# Fitting a minibinder to a charged helix on cytosine deaminase

How do you grip a protein surface that is already comfortable in water? This site on cytosine deaminase centers on a helix rich in acidic side chains, with lysines and arginines around it and only modest patches of nonpolar surface. A binder has to make up for the water it displaces from those charged groups.

We follow variants of an 85-residue helical minibinder. Each round makes one or more swaps in the working design, meaning the best so far, and compares the result with it. All structures and binding effects here are computed estimates that await experimental confirmation.

The target sequence: MADQLETDKKFMKIALEEAQMGYDEGGIPIGSVLVSSDGTILGRGHNMRIQKSSPTLHAEMSALESASRLPAKTYSTATIYTTLSPCDMCTGAILLYKIPRVVMGENKTFVGGEELLRSRGVEVVNLDDDGCFGLLQRFIKARPGDWGEDIGEEK

The starting binder sequence: NKFERVMKELKELLERMLEVYLEQRAAPSDENEEELDRLEEEISGAGEELMKIIQDKKGVSEKQGRKYEEEFKKVLRASVKKAFQ

In silico complex, binder last:
């Protein structure tokens, strides 16, 4: 229990580093890391919607792309760390590859597919990380329209 | 060249941000918190400009764009690692 929490915080810090890189690039600061059962980072990335004009490269998708093509066995024991609750698109990818464990930094800013993930047997952990929340809130304050576009909710 | 000019500006902003961050960590103040916020906005703006330069197919070749992007991301990763240690 304590070892898992320390491990989860370690990899969430790496996901937050990705989020910060995204922010520094002028993008939406959401980061993700895909980690194997033995603790190897298989892939990492951040939201590239603004940087690459991409409708699909959320942080989780960027991390999966960074990991490249992997056999099903590798996904089936992996954990994906992401600084924000995964949207429906990314939830679908997690379910498609049968990734059994999702650790999120926060779900105050946005609640995505958590219920669907749990209903399909995926372990979902929320660290309620103030760093993840604070960074994203800073972006939203400065660029609320860009945030709304990323989640399909414009005002 | 414009990429090199903006990259130099970004590096200076990142160095300044690390200095203020360390001061804020040692002795929190509202002044340094406001400075960090301003620096983060300036960094985000410079980074967005660099990404636009990297992706301008009329201004850079595909090969040069990949080299610029590699350099840019390497600088950011190094800076973020120092800030998070």
């Amino acid at each position: 229990m304590a070892d898992q929490l320390e491990t989860d915080k370690k990899f969430m810090k790496i996901a937050l580093e990705e989020a910060q890189m995204g922010y520094d690039e002028g993008g939406i600061p959401i980061g993700s890391v895909l980690v194997s059962s033995d603790g190897t980072i298989l892939g990492r990335g951040h939201n590239m919607r603004i940087q690459k004009s991409s409708p699909t490269l959320h942080a989780e998708m960027s991390a999966l792309e960074s990991a490249s093509r992997l056999p099903a066995k590798t996904y089936s024991t992996a954990t994906i760390y992401t600084t924000l609750s995964p949207c429906d698109m990314c939830t679908g990818a997690i379910l498609l590859y049968k990734i059994p464990r999702v650790v999120m930094g926060e779900n105050k800013t946005f609640v995505g597919g958590e219920e669907l993930l749990r209903s399909r047997g995926v372990e979902v952990v929320n660290l309620d990380d103030d760093g993840c929340f604070g960074l994203l809130q800073r972006f939203i304050k400065a660029r609320p329209g860009d945030w709304g576009e990323d989640i399909g909710e414009e005002k | 060249n414009k990429f090199e000019r903006v990259m130099k500006e970004l590096k200076e902003l990142l160095e300044r941000m690390l200095e203020v961050y360390l001061e804020q960590r040692a002795a929190p103040s509202d002044e340094n918190e406001e400075e960090l916020d301003r620096l983060e906005e300036e960094i985000s703006g410079a980074g967005e400009e660099l990404m636009k330069i990297i992706q301008d197919k009329k201004g850079v070749s595909e090969k040069q764009g990949r080299k610029y992007e590699e350099e840019f991301k390497k600088v950011l990763r190094a800076s973020v690692k120092k800030a998070f240690q």

## 1. F84N

Binder F84, near the end of helix 3, rests against target K13, L16, E17 and Q20 and makes a backbone hydrogen bond to K13. Is F84N an upgrade for binding?

No, it is predicted to be a large downgrade, and the variant has no reliable placement on the target. Small, polar asparagine probably cannot cover the carbon-rich surface that the ring spans. We keep F84.

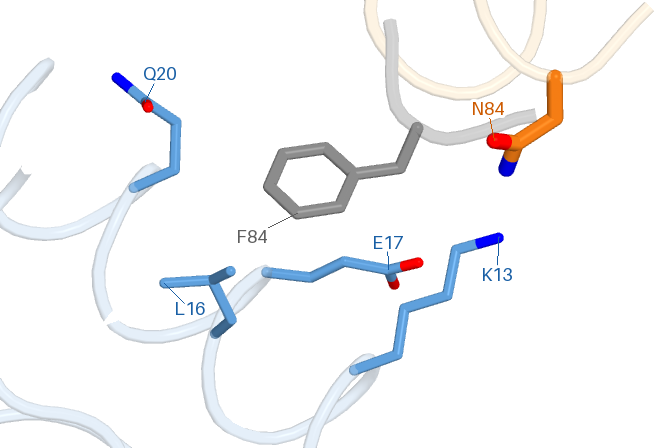
F84N is shown with the old side chain in gray, the new one in orange, and target K13, L16, E17 and Q20 in blue. In every panel, a dashed line is a polar contact in that particular model; some don't hold up in repeat predictions, and the text doesn't count them.

## 2. S44T/E69K

Binder S44, on helix 2, touches target Y23 and hydrogen-bonds to its backbone, while binder E69, on helix 3, forms a salt bridge with target K52. Would you call S44T/E69K a stronger or weaker binder?

Much weaker, by prediction, with no clear bound arrangement. Threonine's extra methyl may crowd the target backbone, and lysine may repel target K52, but the paired change cannot tell us which matters. Neither is kept.

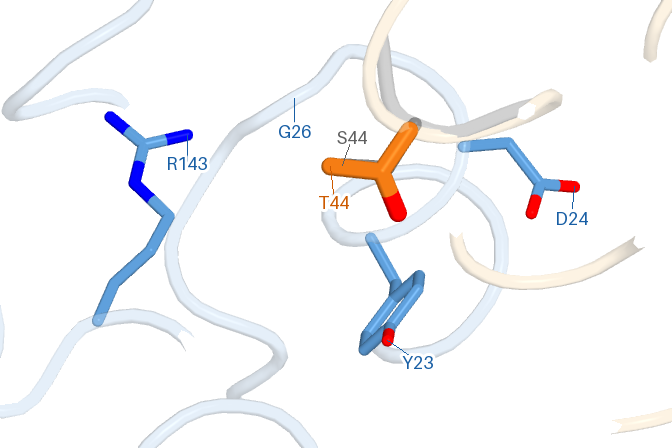
S44T appears beside target Y23, D24, G26 and R143.

## 3. I43L

Binder I43, on helix 2, lies against target D24. What is your verdict on I43L?

Strongly detrimental in the prediction, so isoleucine stays. The two side chains are the same size and branch at different points, which suggests that shape matters here. With no dependable model of the complex, though, the contacts do not explain so large a loss.

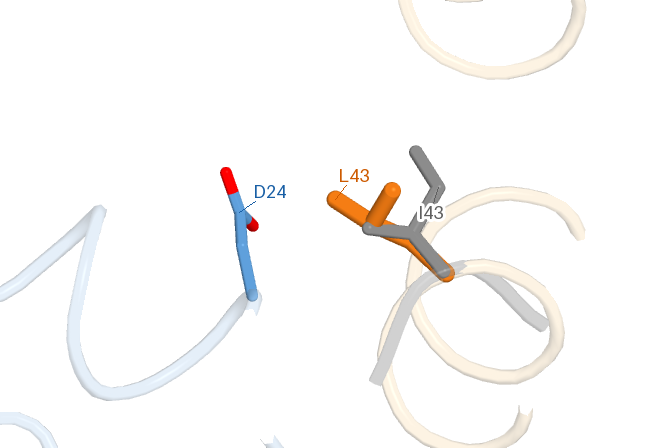
I43L is drawn with target D24.

## 4. E40Y/M51K

On binder helix 2, E40 leans on target R138 and forms a salt bridge with it, and M51 touches target Q51. Is E40Y/M51K predicted to be the better binder?

No, it is predicted far worse and is set aside, its position on the target uncertain. Tyrosine trades a charge pair for bulk, while lysine puts charge into a packing position. Either could be responsible.

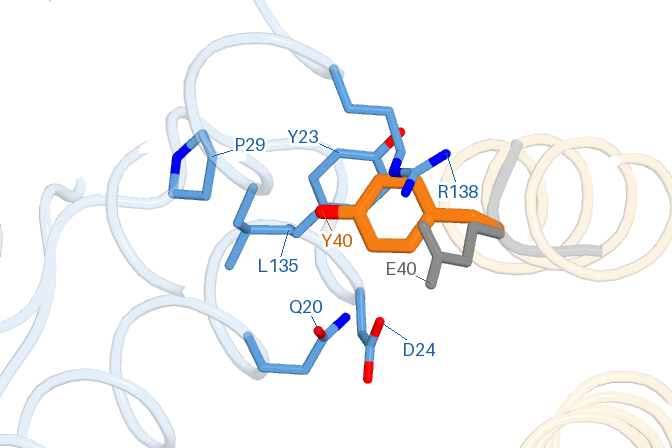
E40Y is shown among target residues including Q20, Y23, D24 and R138.

## 5. S44V/Q85D

Binder S44 hydrogen-bonds to the backbone of target Y23, whereas Q85, the binder's last residue, has no lasting target contact. Is there any binding benefit from S44V/Q85D?

None. The pair is a serious predicted liability, gives no trustworthy complex and is dropped. Valine's added bulk and missing hydroxyl are plausible causes, although an extra negative charge near an acidic surface could also contribute.

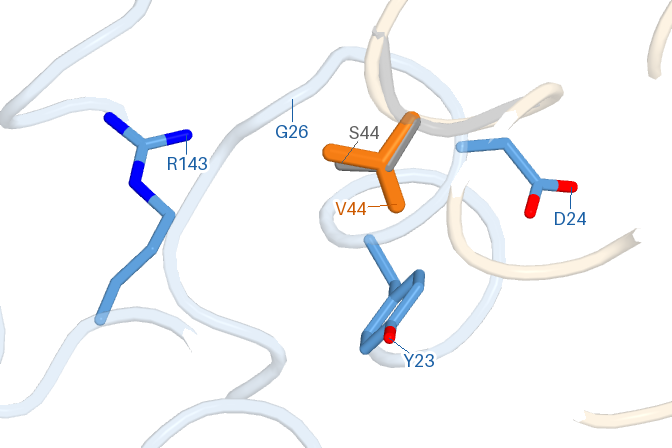
S44V appears with target Y23, D24, G26 and R143.

## 6. S44N

Here binder S44, which sits against target Y23, changes alone. Is it true that S44N would leave binding unaffected?

No, predicted binding drops sharply, and the new contacts cannot be assigned. Asparagine can form hydrogen bonds, but its longer, wider side chain may not fit where serine meets the target backbone. Serine stays.

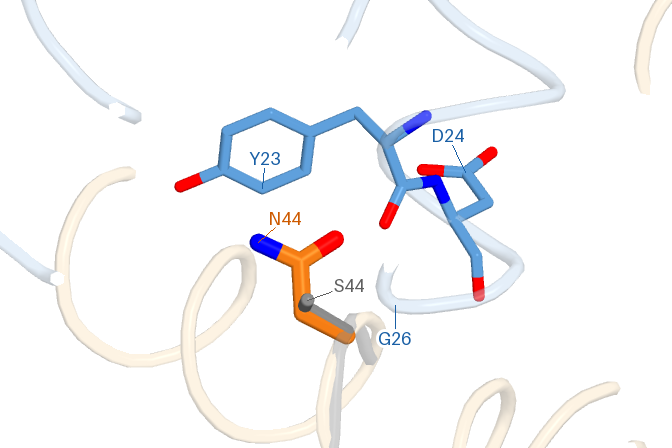
S44N is drawn beside target Y23, D24 and G26.

## 7. E48D

Binder E48, on helix 2, shares a backbone-to-backbone hydrogen bond with target E25 and forms a salt bridge with target R143. Is E48D an upgrade over the working design?

No, it is a steep computed downgrade with no settled binding geometry, so we keep glutamate. Aspartate preserves the charge but is one carbon shorter. It may fall short of target R143, or hold its charge awkwardly near the place where the backbones meet.

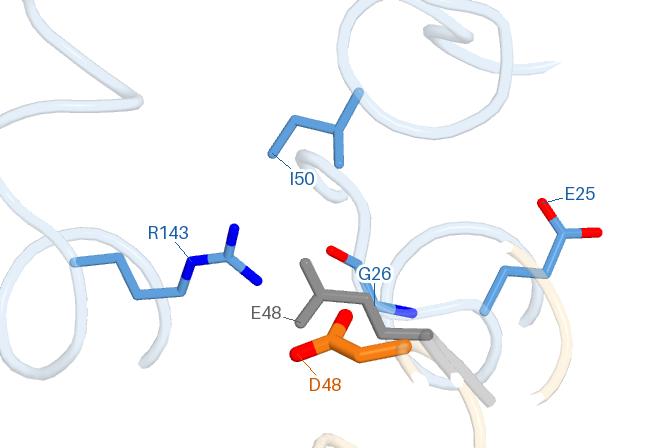
E48D is shown with target E25, G26, I50 and R143.

## 8. F72H

The ring of binder F72, on helix 3, lies against target E25. If F72H were made, would you expect a stronger or weaker binder?

Far weaker, as modelled, with no convincing docked position. Histidine is smaller and more polar, so it may pack less well against the carbon portion of target E25 or within the binder itself. F72 remains.

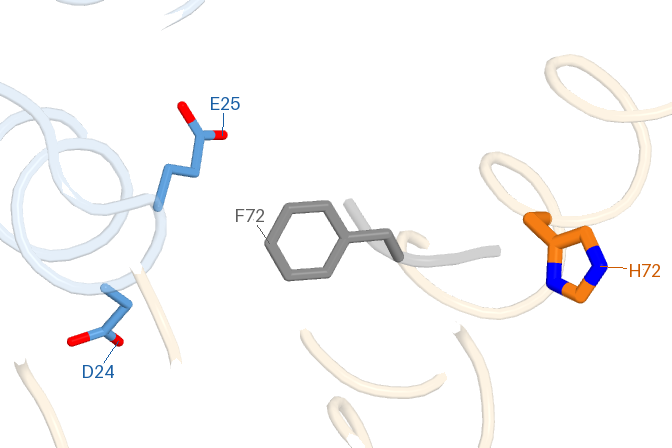
F72H appears next to target D24 and E25.

## 9. S44I/L76W

Binder S44 contacts target Y23, and binder L76, on helix 3, nestles among target M21, D24 and E25. What is the verdict on S44I/L76W?

Heavily detrimental to predicted binding, and the complex is left unresolved. Both swaps add bulk where the proteins already touch, and isoleucine also removes a hydroxyl. Crowding is plausible at either position, and neither swap is carried forward.

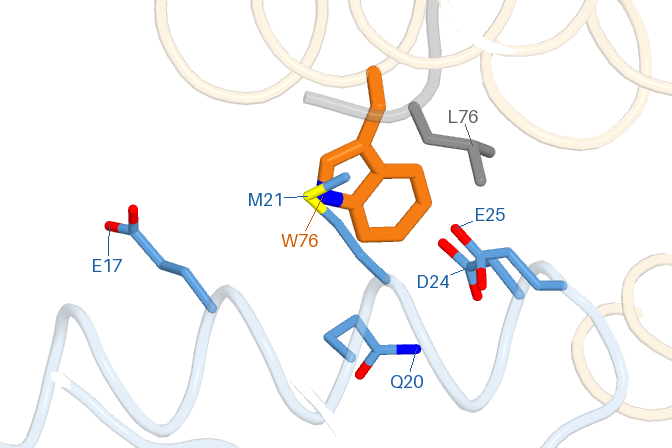
L76W is drawn with target E17, Q20, M21, D24 and E25.

## 10. L76F

Now only binder L76 changes, at its contact with target M21, D24 and E25. Is the L76F variant predicted to bind better?

No, it is predicted much worse, with no reliable fit. Phenylalanine is still hydrophobic, so the likely problem is a broad, rigid ring in a space that suits leucine. That reading also fits the tryptophan variant. We keep L76.

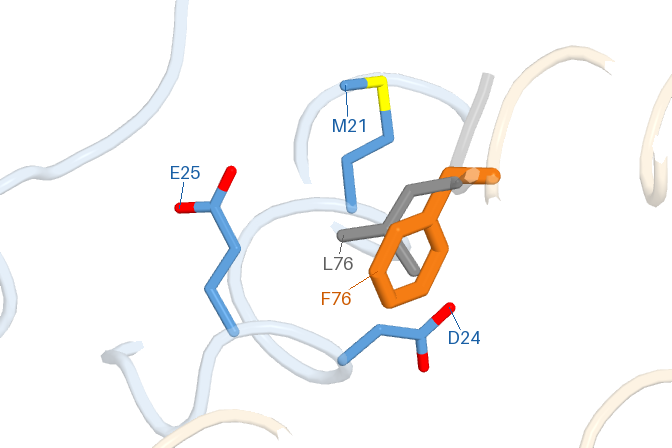
L76F is shown beside target M21, D24 and E25.

## 11. F72K

Binder F72 rests on the acidic target residue E25. Does F72K bring any binding benefit?

None. It is a major computed liability, and no dependable contacts emerge. Lysine could in principle pair with glutamate, but it gives up the ring's flat surface. Together with F72H, this suggests that the position needs nonpolar packing, and phenylalanine stays.

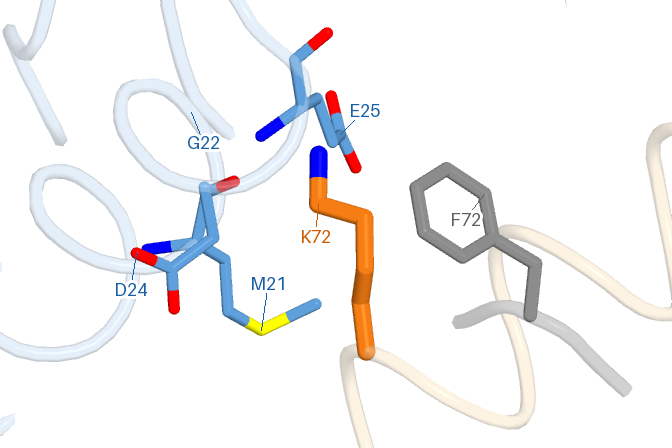
F72K appears with target M21, G22, D24 and E25.

## 12. G47S

Binder G47, on helix 2, only grazes target D24, E25 and G26. Would G47S leave binding unaffected?

No, predicted binding falls a long way, and the binder's placement becomes uncertain. Having no side chain may be what lets glycine bring the helix close, in which case even serine would act as a wedge. G47 is retained.

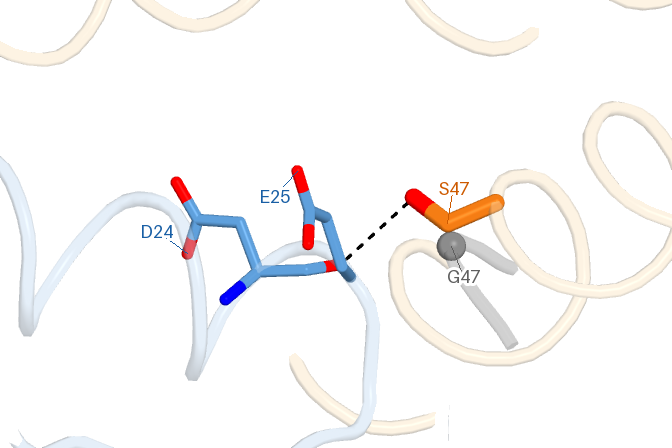
G47S is drawn near target D24 and E25.

## 13. E33K

Binder E33, early in helix 2, makes no persistent contact with the target in the working design. Is E33K an upgrade?

No, it is a large predicted downgrade without a well-defined complex, so E33 stays. Direct contacts do not explain this. One possibility is that reversing the charge turns attraction toward nearby target R138 into repulsion.

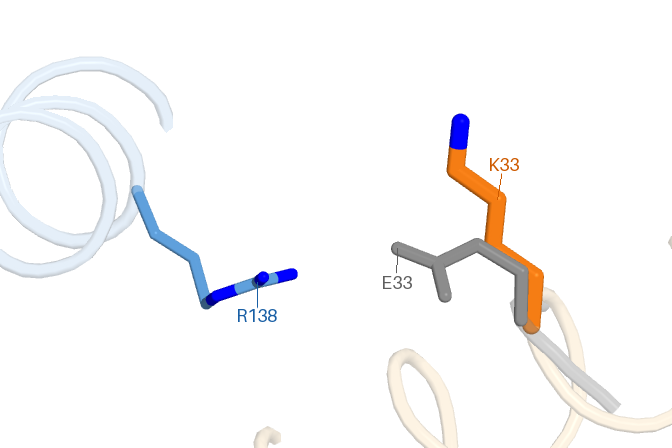
E33K is shown with target R138.

## 14. I43Y/K81R

Binder I43 sits against target D24, and binder K81, on helix 3, lightly brushes target E17. Would I43Y/K81R make a stronger or weaker binder?

Much weaker is the prediction, with no credible bound position, and both swaps are discarded. Tyrosine may be too bulky at a position where even leucine fares badly, but the effect of the arginine cannot be separated out.

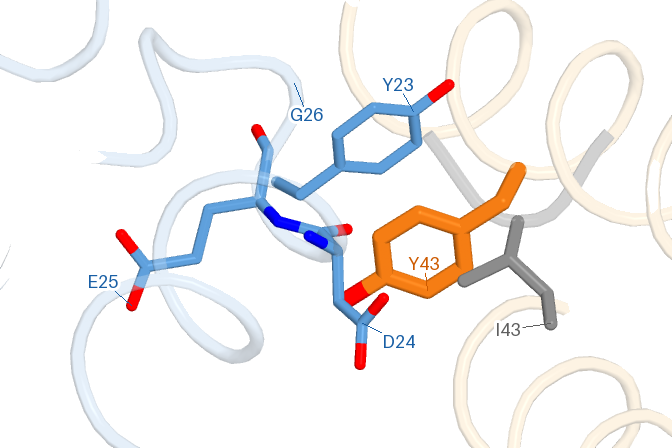
I43Y appears beside target Y23, D24, E25 and G26.

## 15. M17R/V80A

Binder M17, on helix 1, has no regular contact with the target. Binder V80, on helix 3, presses against target E17, Q20 and M21. What is your verdict on M17R/V80A?

Strongly beneficial for predicted binding, and this variant becomes the working design. Binder R17 lies along target Q20 and forms a salt bridge with target D24. Binder A80 still touches target E17 and Q20 but no longer M21.

Arginine probably helps by giving an interface acid a charged partner, and alanine may let helix 3 settle more comfortably, though neither swap is tested alone. The gain comes despite apparent costs: binder E40 loses its salt bridge with target R138 and now sits near the like charge of target D24, and binder F84 loses its backbone hydrogen bond to target K13.

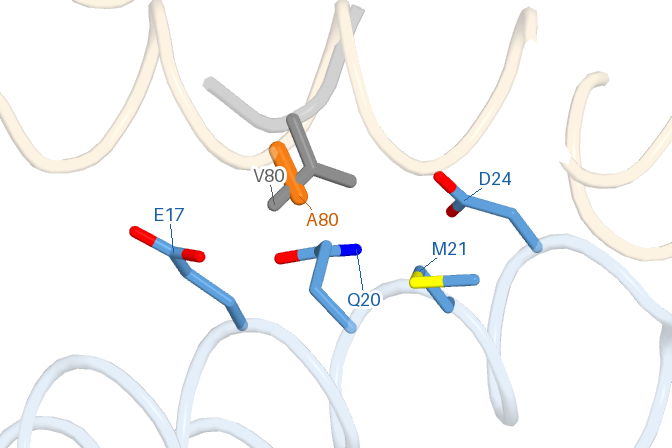
V80A is drawn with target E17, Q20, M21 and D24.

## 16. S44N

In the new working design, binder S44 still touches target Y23 and hydrogen-bonds to its backbone. Is the S44N variant predicted to be the better binder here?

No, it is predicted worse, so serine stays. Binder N44 only skims target Y23, D24 and G26, and the hydrogen bond is gone, although binder E48 gains contact with target G26. The lost bond likely accounts for the decline. The penalty is milder than in round 6, perhaps because the rest of the interface now holds better.

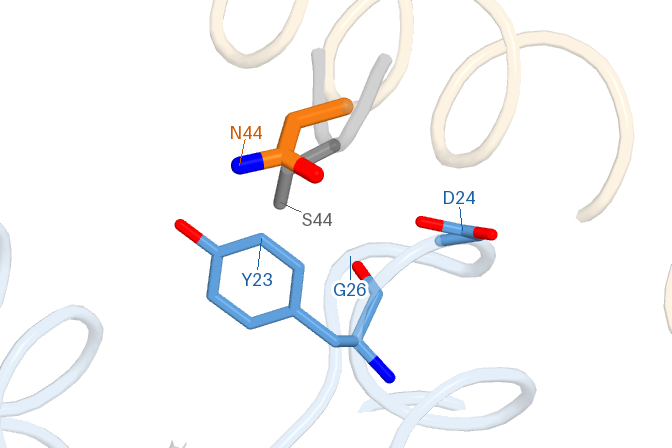
S44N is shown next to target Y23, D24 and G26.

## 17. R17L/S44N

Binder R17 contacts target Q20 and pairs with target D24, while binder S44 bonds to the backbone of target Y23. Is there any binding benefit from R17L/S44N?

None. It is a severe predicted liability with no clear binding arrangement, and the working design stands. S44N alone costs less, so the further loss points to R17L, presumably because leucine cannot form the salt bridge. This supports a role for the arginine in round 15, while leaving the contribution of V80A open.

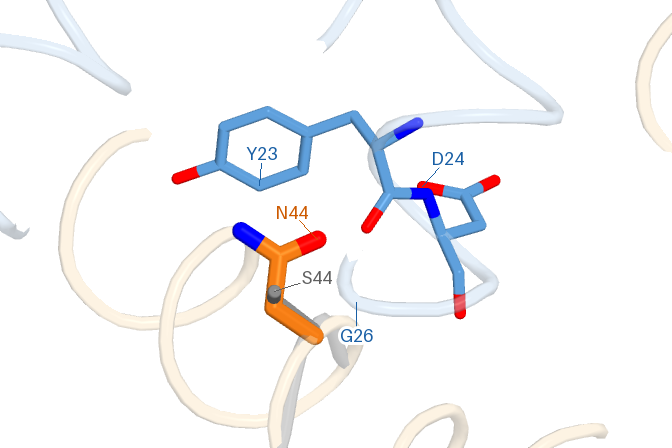
The S44N swap of this pair appears with target Y23, D24 and G26.

## 18. E40Q

Binder E40 now hydrogen-bonds to target Q20 and rests against target Y23 and R138, with its negative charge close to target D24. Is it true that E40Q would leave binding unaffected?

No, predicted binding rises, and E40Q joins the working design. Binder Q40 keeps the packing and the bond to target Q20, and adds a hydrogen bond to target D24. Nearby, binder D37 gains a salt bridge with target K141. Glutamine has nearly the shape of glutamate but is neutral and can donate hydrogen bonds, so it likely turns a repulsion into an attraction without spoiling the fit.

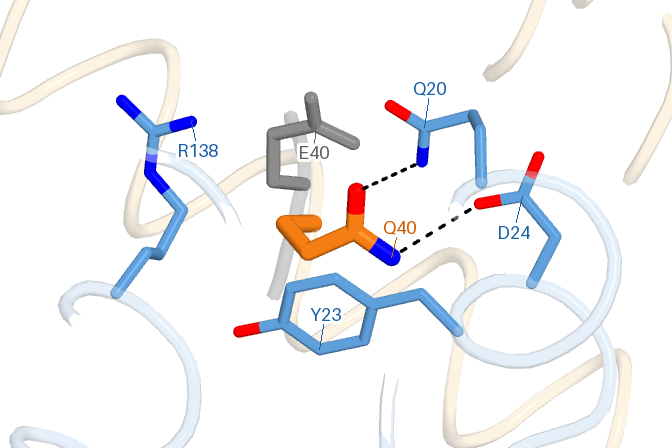
E40Q is drawn among target Q20, Y23, D24 and R138.

## 19. D37E

Binder D37, on helix 2, forms salt bridges with target R138 and K141. Is D37E an upgrade over the working design?

No, it is predicted to be a sideways move, and D37 is kept. Binder E37 retains the salt bridge with target K141 but exchanges the one with R138 for a packing contact. These long, flexible target side chains can probably accommodate either acid.

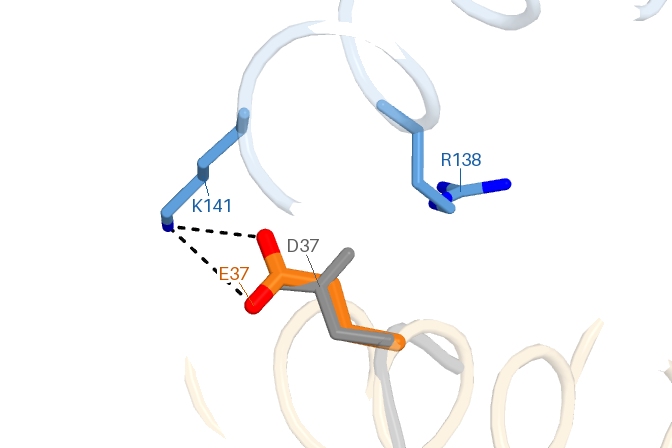
D37E is shown beside target R138 and K141.

## What this target wants from a binder

The best design overall carries M17R/E40Q/V80A and is predicted to bind far better than the start, with a confidently modelled interface.

Its sequence: NKFERVMKELKELLERRLEVYLEQRAAPSDENEEELDRLQEEISGAGEELMKIIQDKKGVSEKQGRKYEEEFKKVLRASAKKAFQ

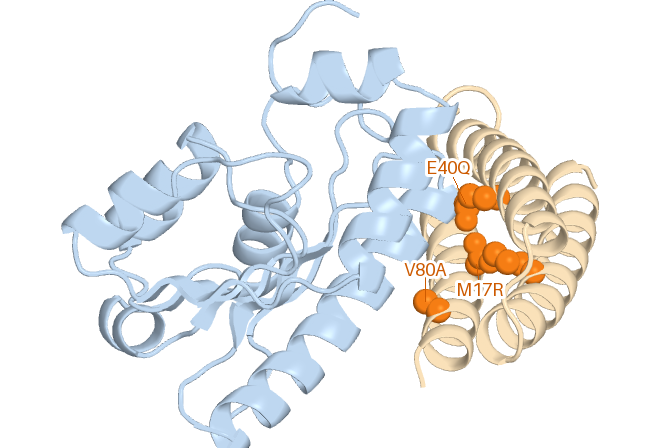
The whole final complex shows the target in pale blue, the binder in pale orange, and the side chains changed by M17R/E40Q/V80A as orange spheres.

The predictions favor a binder that gives target D24 and Q20 suitable partners: arginine at binder position 17 for a salt bridge, and neutral glutamine at 40 for hydrogen bonds. Toward the target's basic patch they favor acids. In the final model, binder E33 pairs with target R138, and binder D37 with target R138 and K141, though glutamate serves about equally at 37.

Where binder helix 2 runs past target Y23 through G26, the predictions favor a close fit, with isoleucine at 43, serine at 44, glycine at 47 and glutamate at 48. On binder helix 3 they favor nonpolar side chains of particular shapes, even against charged neighbors: phenylalanine at 72 and 84, and leucine at 76. Alanine at 80 is compatible with the best result, but its own effect is unknown.

The changes to avoid, by these predictions, are added bulk at binder positions 44, 47 and 76, polar replacements for the rings at 72 and 84, a positive charge at 33, and an acid beside target D24. Even swaps that look conservative deserve caution, since I43L and E48D each bring a large computed loss in the starting design.